A lysine near the end of a helix stood out at this site on the STAS/SEC14 domain-containing protein from Sphingobium, offering both a positive charge and a long, greasy stem. Around it lay two helical stretches and their adjoining loops, which a nanobody was designed to engage.

Target sequence: MSEDKFQIITGQRPKSVRIIFRGFWDDGTMQSYLAALRQHTATSADAVPFDKVLLDMRECTVQCQSVMEGFAKIVSKRTPHIIEYGILLPQSPLLKLQAKRLMQQTSSQFFEEEERAFQWLES

Starting nanobody: QVQLAESGGGLVQPGGSLRLSCSASGGISGVYRNGWYRQAPGKQRELVASIIQILIENTNYADSVKGRFTISRDNVEKRVYLEMNNLKPEDTAVYYCNARSRSKKYWGQGTQVTVSS

Here is the predicted structure of the unmutated complex.
């Protein structure tokens, strides 16, 4: 169900996260995603748990307006300059443009190729 | 560095509402957590509400204020708010805003809230 639509992977190093996005989302998928993000960051601890986040969009499709608005709200509320974001782009030119527009204000890097993305994430 | 200033305090009747504002000046890069604390006379300072913005926004509230108070943050205007509804005499205190980056904590000077008939 919604677990087929995204996956949040923390590596052996606690400083990085890879988030895989898959397929077409509905509002229920968005709500499940928000809950999962809360679990990974719901802490009163005095430390930021991640330095880098890779958004793996290779299996993602075009999304409806309500889902895109949900992503935009998430992006707009993030603290600037605390986490470096990498985006592993989808092949579709249209989806590439959507991802770039969404992340251009907050992201530092876009990747076309898996090897470069994973080297960056592990560096 | 970040400098914090609170505003919006004052005298209000029980059942009333107030909106506290905390402005931040200087560099705000890396401030991922904001909070409101309060200290009543003769008591320890206590956390009222906190907001953390890392991957998504997470908010926390003291049990005594859940359902009545709402914390929010505006990253563009560099402000943090506390909406206080259905105020009670036990909410009377000096309210302090707080900010945390990876290595530093910042405090405002406080604003008085008095709930009295």
């Amino acid at each position: 169900m919604s677990e087929d639509k995204f996956q949040i992977i923390t590596g052996q190093r606690p400083k990085s996260v890879r988030i895989i996005f898959r397929g077409f989302w509905d509002d229920g998928t968005m709500q499940s995603y928000l809950a999962a993000l809360r679990q990974h960051t719901a802490t009163s601890a005095d430390a930021v748990p991640f330095d880098k986040v890779l958004l793996d969009m290779r299996e993602c499709t075009v999304q409806c307006q309500s889902v895109m608005e949900g992503f935009a709200k998430i992006v707009s509320k993030r603290t600037p300059h605390i986490i470096e974001y990498g985006i592993l782009l989808p092949q579709s030119p249209l989806l590439k443009l959507q991802a770039k527009r969404l992340m251009q204000q907050t992201s530092s890097q876009f990747f076309e190729e898996e090897e470069r993305a994973f080297q960056w994430l592990e560096s | 560095q970040v400098q914090l200033a609170e505003s919006g305090g004052g005298l209000v009747q029980p059942g009333g509402s107030l909106r506290l504002s905390c402005s931040a000046s200087g560099g705000i890069s890396g401030v991922y957590r904001n909070g409101w604390y309060r200290q009543a006379p003769g008591k320890q300072r206590e956390l009222v509400a906190s907001i953390i913005q890392i991957l998504i926004e997470n908010t926390n509230y003291a049990d005594s204020v859940k359902g009545r108070f709402t914390i929010s943050r505006d990253n563009v205007e560099k402000r943090v708010y506390l909406e206080m509804n259905n105020l009670k005499p036990e909410d009377t205190a000096v309210y302090y805003c707080n900010a945390r980056s990876r290595s530093k904590k910042y405090w405002g000077q406080g604003t008085q809230v008095t709930v009295s008939s």

All structures and outcomes here came from a prediction model, and real binding may differ. Residues are numbered sequentially along each chain, not by an antibody scheme. Each variant was built on and compared with the best design so far, called the reference, which at first was the starting nanobody.

## Variant 1: G30A/E57D

In the binder's CDR1, Gly30 grazed target Thr79, Pro80 and Ile82, while Glu57 in CDR2 lay against that lysine, target Lys77, and formed a salt bridge with it. Predicted affinity fell sharply, and the model could not place the binder with confidence. Aspartate may have been too short for the bridge, or alanine may have disturbed a loop that needed glycine's flexibility. Both mutations were dropped.

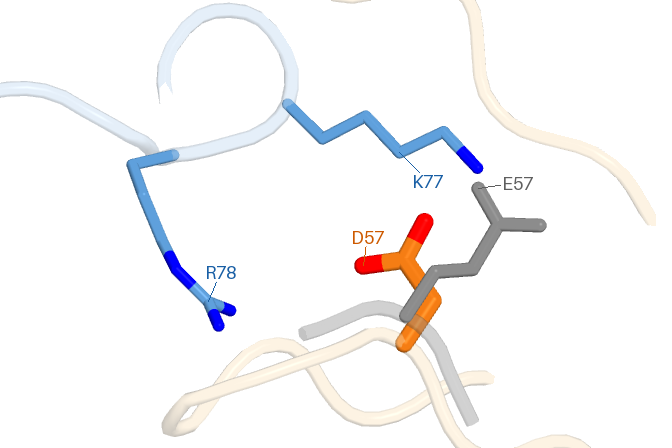
E57D beside target Lys77 and Arg78, with the old side chain in gray, the new one in orange and target residues in blue. Throughout, dashed lines are the polar contacts of just the one model drawn; some don't hold up in repeat predictions, and the text doesn't count them.

## Variant 2: Y32F/R102Q

Binder Tyr32 rested on target Val48 and Ile82 and hydrogen-bonded to the Asp46 backbone. Arg102, in CDR3, touched target Val48, bonded to the Phe50 and Ile82 backbones and paired with Asp51. Computed binding was essentially unchanged, so the reference stayed. Phe32 lay against target Asp46, Ala47 and Val48, whereas Gln102 only brushed Val48. Neither the tyrosine hydroxyl nor this arginine seemed essential.

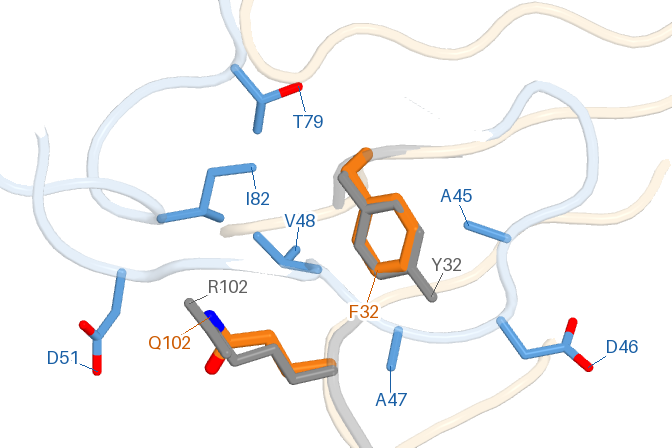
Y32F/R102Q with target Asp46, Val48, Asp51 and Ile82.

## Variant 3: Y32R/R102N

The same two binder residues, both in contact with target Val48 and Ile82, became arginine and asparagine. The modelled interaction got much weaker, with no reliable docking, and the pair was discarded. Since glutamine had been tolerated at 102, the likelier cause was a charge replacing the ring at 32, although the shorter asparagine may have contributed.

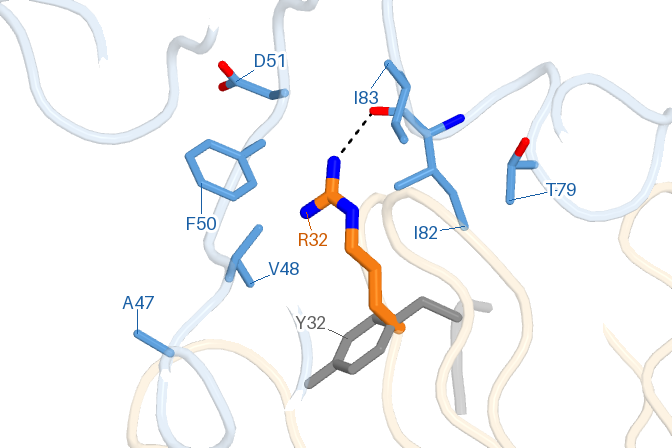
Y32R near target Val48, Phe50, Asp51 and Ile82.

## Variant 4: S29A/V31L

In CDR1, Ser29 skimmed target Pro80 and His81, and Val31 made a backbone hydrogen bond to target Thr79. Predicted binding held level, and the reference remained. Ala29 kept the same faint contacts, while Leu31 only grazed Thr79. Binder Gly30 gained a backbone bond to target Pro80, but binder Arg100 lost its salt bridge to Asp46, so small shifts may have cancelled.

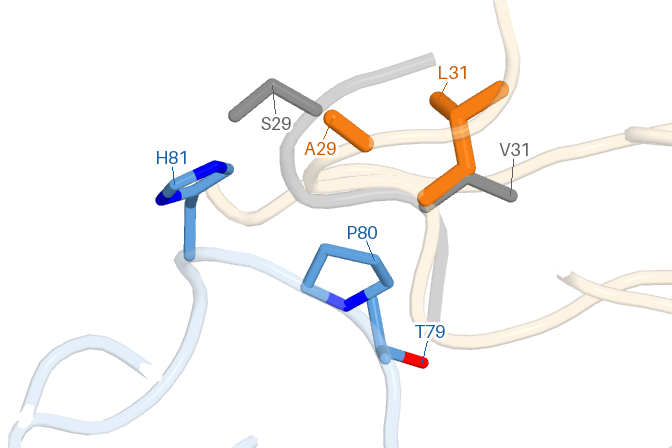
S29A/V31L beside target Thr79, Pro80 and His81.

## Variant 5: N58T/R100T

Asn58 in CDR2 hydrogen-bonded to both the side chain and backbone of target Thr41, and Arg100 in CDR3 formed a salt bridge with target Asp46. Predicted affinity hardly moved, and neither mutation was kept. Thr58 lightly touched target Arg38 and Thr41, and Thr100 made no lasting contact. The lost polar bonds probably added little, as is common where water competes for the same groups.

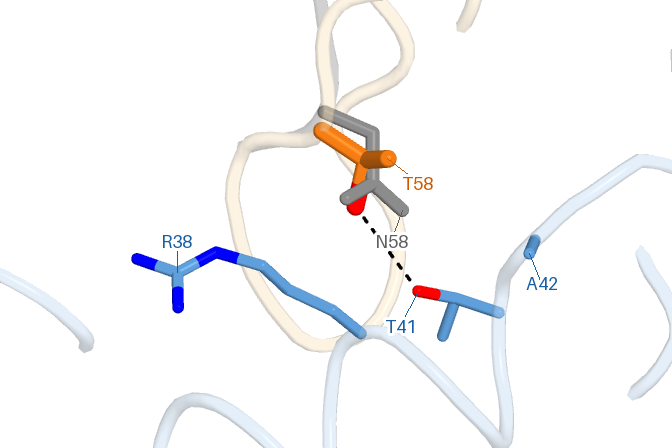
N58T beside target Arg38, Thr41 and Ala42.

## Variant 6: S29A/I56R

Binder Ser29 had only its faint contacts with target Pro80 and His81, whereas Ile56 in CDR2 nestled among target Leu34, Leu37, Arg38 and Ile74. Computed binding went down steeply, no trustworthy pose emerged, and the variant was set aside. S29A had been tolerated in variant 4, which pointed to Arg56. It presumably forced a positive charge into a largely hydrophobic patch already flanked by target Arg38 and Lys77.

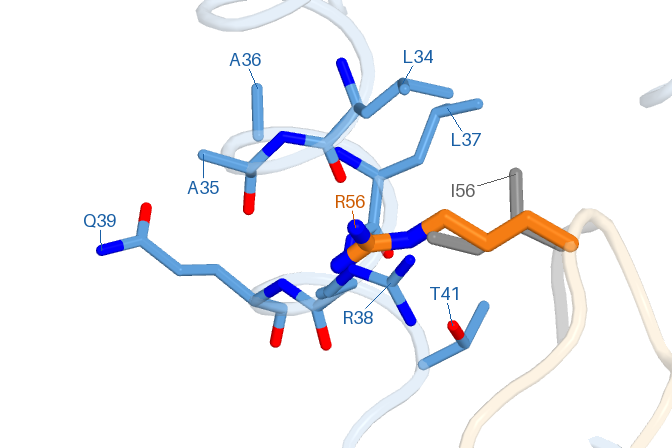
I56R, laid onto the earlier design's pose, with target Leu34, Leu37, Arg38 and Thr41.

## Variant 7: V31I/N58V

Two binder residues that hydrogen-bonded to target threonines were replaced, Val31 at Thr79 and Asn58 at Thr41. Predicted affinity rose, and this variant became the reference. Val58 packed against target Arg38 and Thr41, while Ile31 lightly touched Thr79 and Ile82. Binder Gly30 also gained a backbone bond to target Pro80. Nonpolar contact with the helix may have been worth more than the asparagine's bonds, though neither mutation was tested alone.

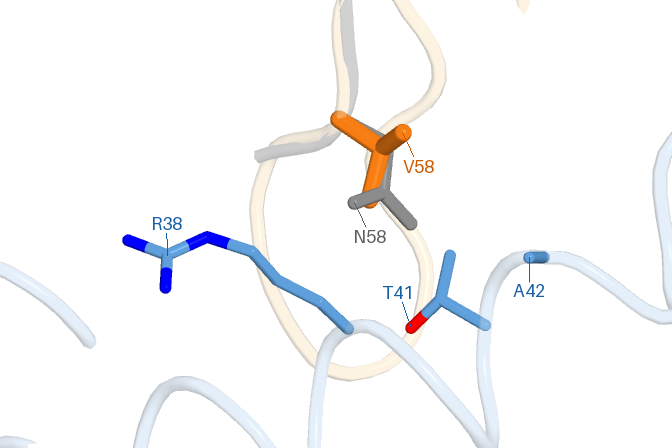
N58V beside target Arg38, Thr41 and Ala42.

## Variant 8: Y32L/R33K

Binder Tyr32 still covered target Val48 and Ile82 and bonded to the Asp46 backbone, while its neighbor Arg33 just reached target Ala45 and Asp46. Predicted binding was weaker, so the reference stood. Leu32 retained only target Ile82, and Lys33 had no persistent partner. Leucine probably covered this loop less well than a flat ring, although the lysine could have shared the cost.

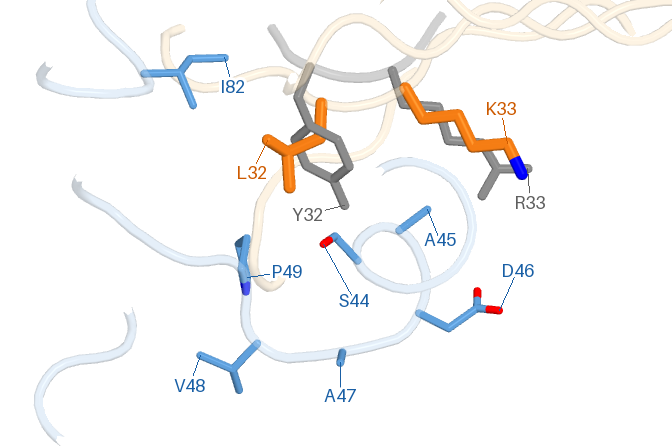
Y32L/R33K with target Ala45, Asp46, Val48 and Ile82.

## Variant 9: I54L/I56Y

In the reference's CDR2, Ile54 touched target Thr41, Ser44, Val48 and Phe50, and Ile56 touched Leu34, Leu37 and Arg38. The modelled interaction got stronger, and both mutations entered the new reference. Leu54 settled against target Ser44, Val48 and Ile82. Tyr56 kept the isoleucine's partners, added target Ile74 and Lys77, and made a backbone hydrogen bond to Thr41. Its ring plausibly spanned the two helices, though Leu54 may also have helped.

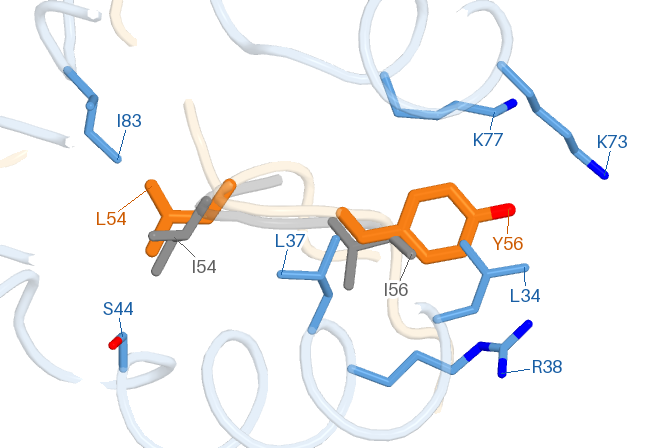
I54L/I56Y with target Leu34, Leu37, Arg38, Ser44 and Lys77.

## Variant 10: Q53V/E57Q

Both of these CDR2 residues leaned on target Lys77, with Glu57 supplying the salt bridge and Gln53 also making a backbone bond to target Thr79. Computed binding went down, and the pair was rejected. Val53 rested on Thr79 alone, and Gln57 scarcely met target Arg38 and Lys77. Loosening the hold on the lysine from two sides, including the charge pairing, was the likely cost.

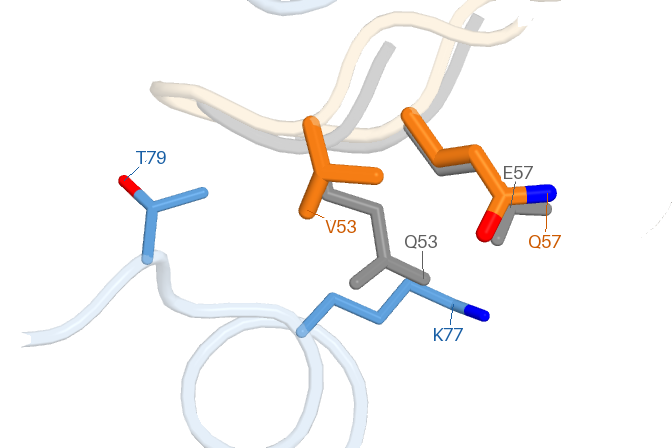
Q53V/E57Q beside target Lys77 and Thr79.

## Variant 11: I28L/Y32N

Ile28 in CDR1 only skimmed target Thr79, while Tyr32 lay on Val48 and Ile82 and now bonded to the target's Ala45 backbone. A large fall in predicted affinity followed, leaving the reference in place. Leu28 made no stable contact, Asn32 only grazed the target, and binder residues 30, 31 and 33 lost hydrogen bonds. The missing ring may have unsettled much of CDR1.

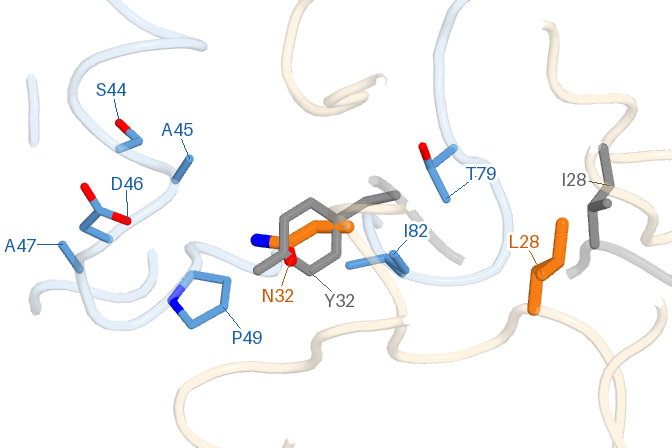
I28L/Y32N with target Ala45, Asp46, Pro49, Thr79 and Ile82.

## Variant 12: Y32M/R100Y

Binder Tyr32, on target Val48 and Ile82, was replaced together with Arg100, which held target Asp46 by a salt bridge and a bond to its backbone. Predicted binding was far weaker, without a credible pose, and neither mutation was retained. Flexible methionine may have been a poor substitute for the ring. Threonine had been tolerated at 100 in the starting design, but a bulky tyrosine might not have fitted.

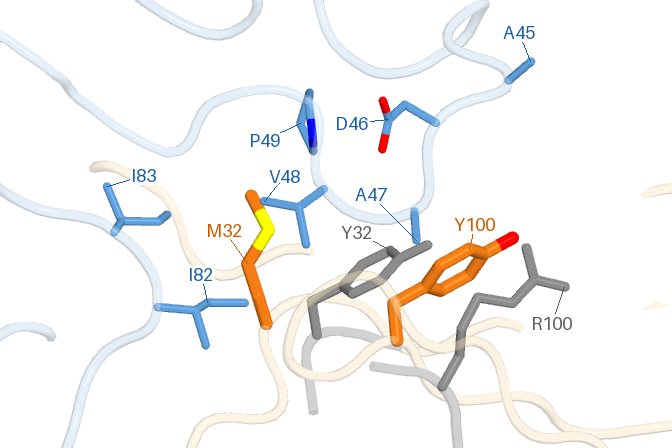
Y32M/R100Y with target Ala45, Asp46, Val48 and Ile82.

## Variant 13: Q53V/Y56V

Binder Gln53 contacted target Lys77 and Thr79, and Tyr56 stretched from Leu34, Leu37 and Arg38 across to Ile74 and Lys77. The modelled interaction got weaker, so the reference was kept. Val53 merely brushed target Thr79 and Ile82. Val56 held Leu37, Arg38 and the backbone bond to Thr41 but lost the rest. Both valines seemed too short to reach Lys77.

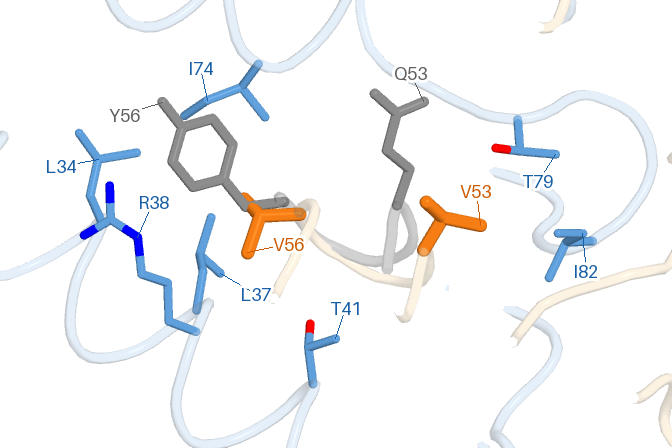
Q53V/Y56V with target Leu34, Leu37, Arg38, Ile74 and Thr79.

## Variant 14: I28S/Y56Q

Here binder Ile28, at the fringe of target Thr79, was mutated along with the helix-spanning Tyr56. Computed binding went down by a wide margin, and both mutations were abandoned. Ser28 had no steady partner, and Gln56 bonded to the target's Leu34 backbone but packed only against Leu37. An amide probably left the hydrophobic patch poorly covered, although position 28 had also changed in another large loss, variant 11.

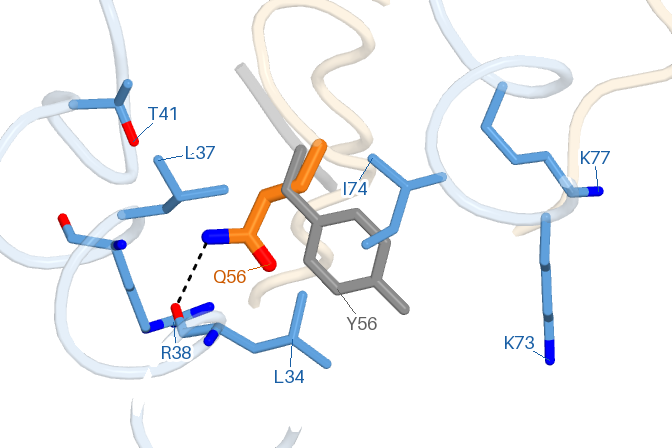
Y56Q with target Leu34, Leu37, Arg38, Ile74 and Lys77.

## Variant 15: R33K/Y56I

In this reference, binder Arg33 paired with target Asp46 and bonded to the Ala45 backbone, while Tyr56 lay across both helices. Predicted affinity fell, and the reference was unchanged. Lys33 kept the salt bridge but not the backbone bond, and Ile56 kept all of the tyrosine's partners except target Lys77. Either loss could have accounted for the decline.

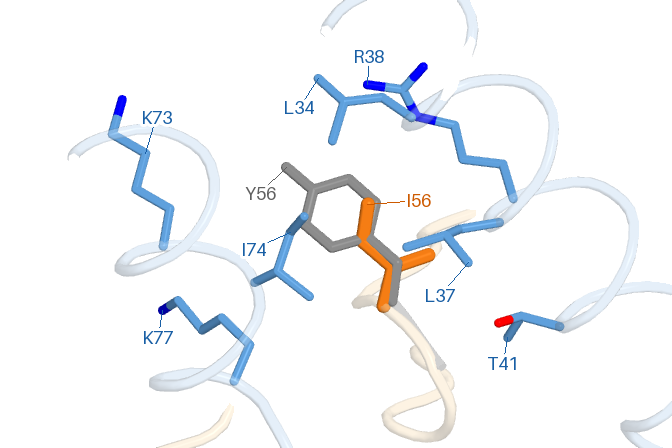
Y56I with target Leu34, Leu37, Arg38, Ile74 and Lys77.

## Variant 16: Y56V/K105E

Binder Tyr56, with its broad hold on the helices, was replaced alongside Lys105, a CDR3 residue with no regular target contact. Predicted binding was weaker, and the variant was not adopted. Val56 touched only target Leu37 and Arg38, and Glu105 remained out of contact. The smaller side chain at 56 was thus the probable cause, though an indirect effect of the charge reversal could not be excluded.

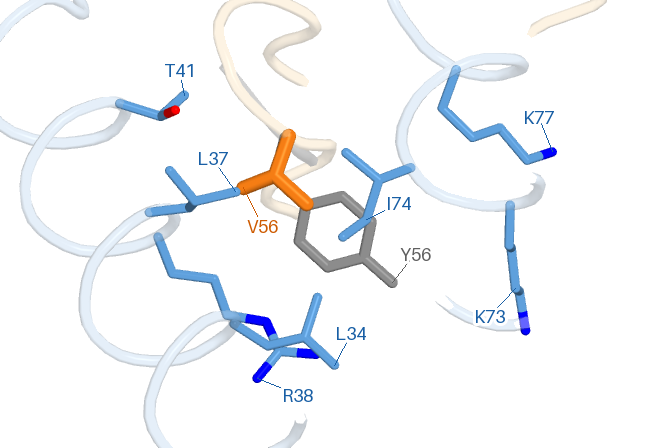
Y56V with target Leu34, Leu37, Arg38, Ile74 and Lys77.

## What the predictions favored

The best design overall was variant 9, carrying V31I/I54L/I56Y/N58V. Its predicted binding was much stronger than that of the starting nanobody, and its interface was modelled with moderate confidence.

Final nanobody: QVQLAESGGGLVQPGGSLRLSCSASGGISGIYRNGWYRQAPGKQRELVASIIQLLYEVTNYADSVKGRFTISRDNVEKRVYLEMNNLKPEDTAVYYCNARSRSKKYWGQGTQVTVSS

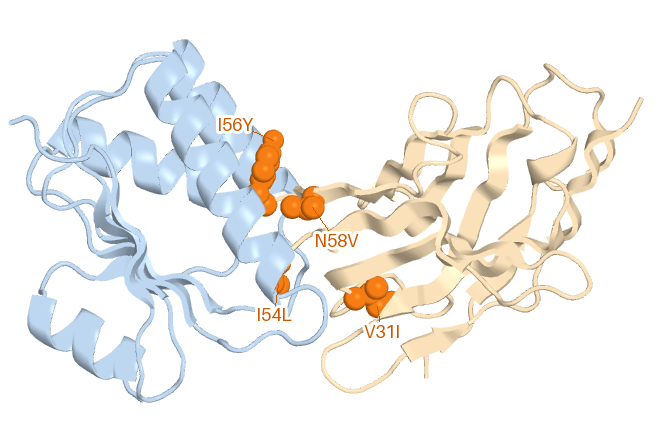
The whole final complex, with the target in pale blue, the binder in pale orange and side chains that differ from the start as orange spheres.

The predictions favored a hydrophobic stretch of CDR2 laid against the target's helices and the adjoining loops. Binder position 56 did best with a large aromatic side chain reaching from target Leu34 and Leu37 to Ile74 and Lys77. Around it, the best design had binder Leu54 on target Val48 and Ile82, Leu55 on Leu37, His40 and Phe50, and Val58 on Arg38, Thr41 and Ala42.

A second aromatic ring was favored at binder position 32, over target Val48, with phenylalanine apparently able to stand in for tyrosine. Binder Gln53 and Glu57 seemed worth keeping at target Lys77, as did Arg33 at Asp46 and Gly30 at Pro80. The salt bridges of binder Arg100 and Arg102 looked dispensable, at least in the starting design.

Because mutations came in pairs, these preferences remained inferences. The predictions argued most clearly against charged, strongly polar or small side chains at binder position 56, against non-aromatic ones at 32, and against loosening the hold on target Lys77.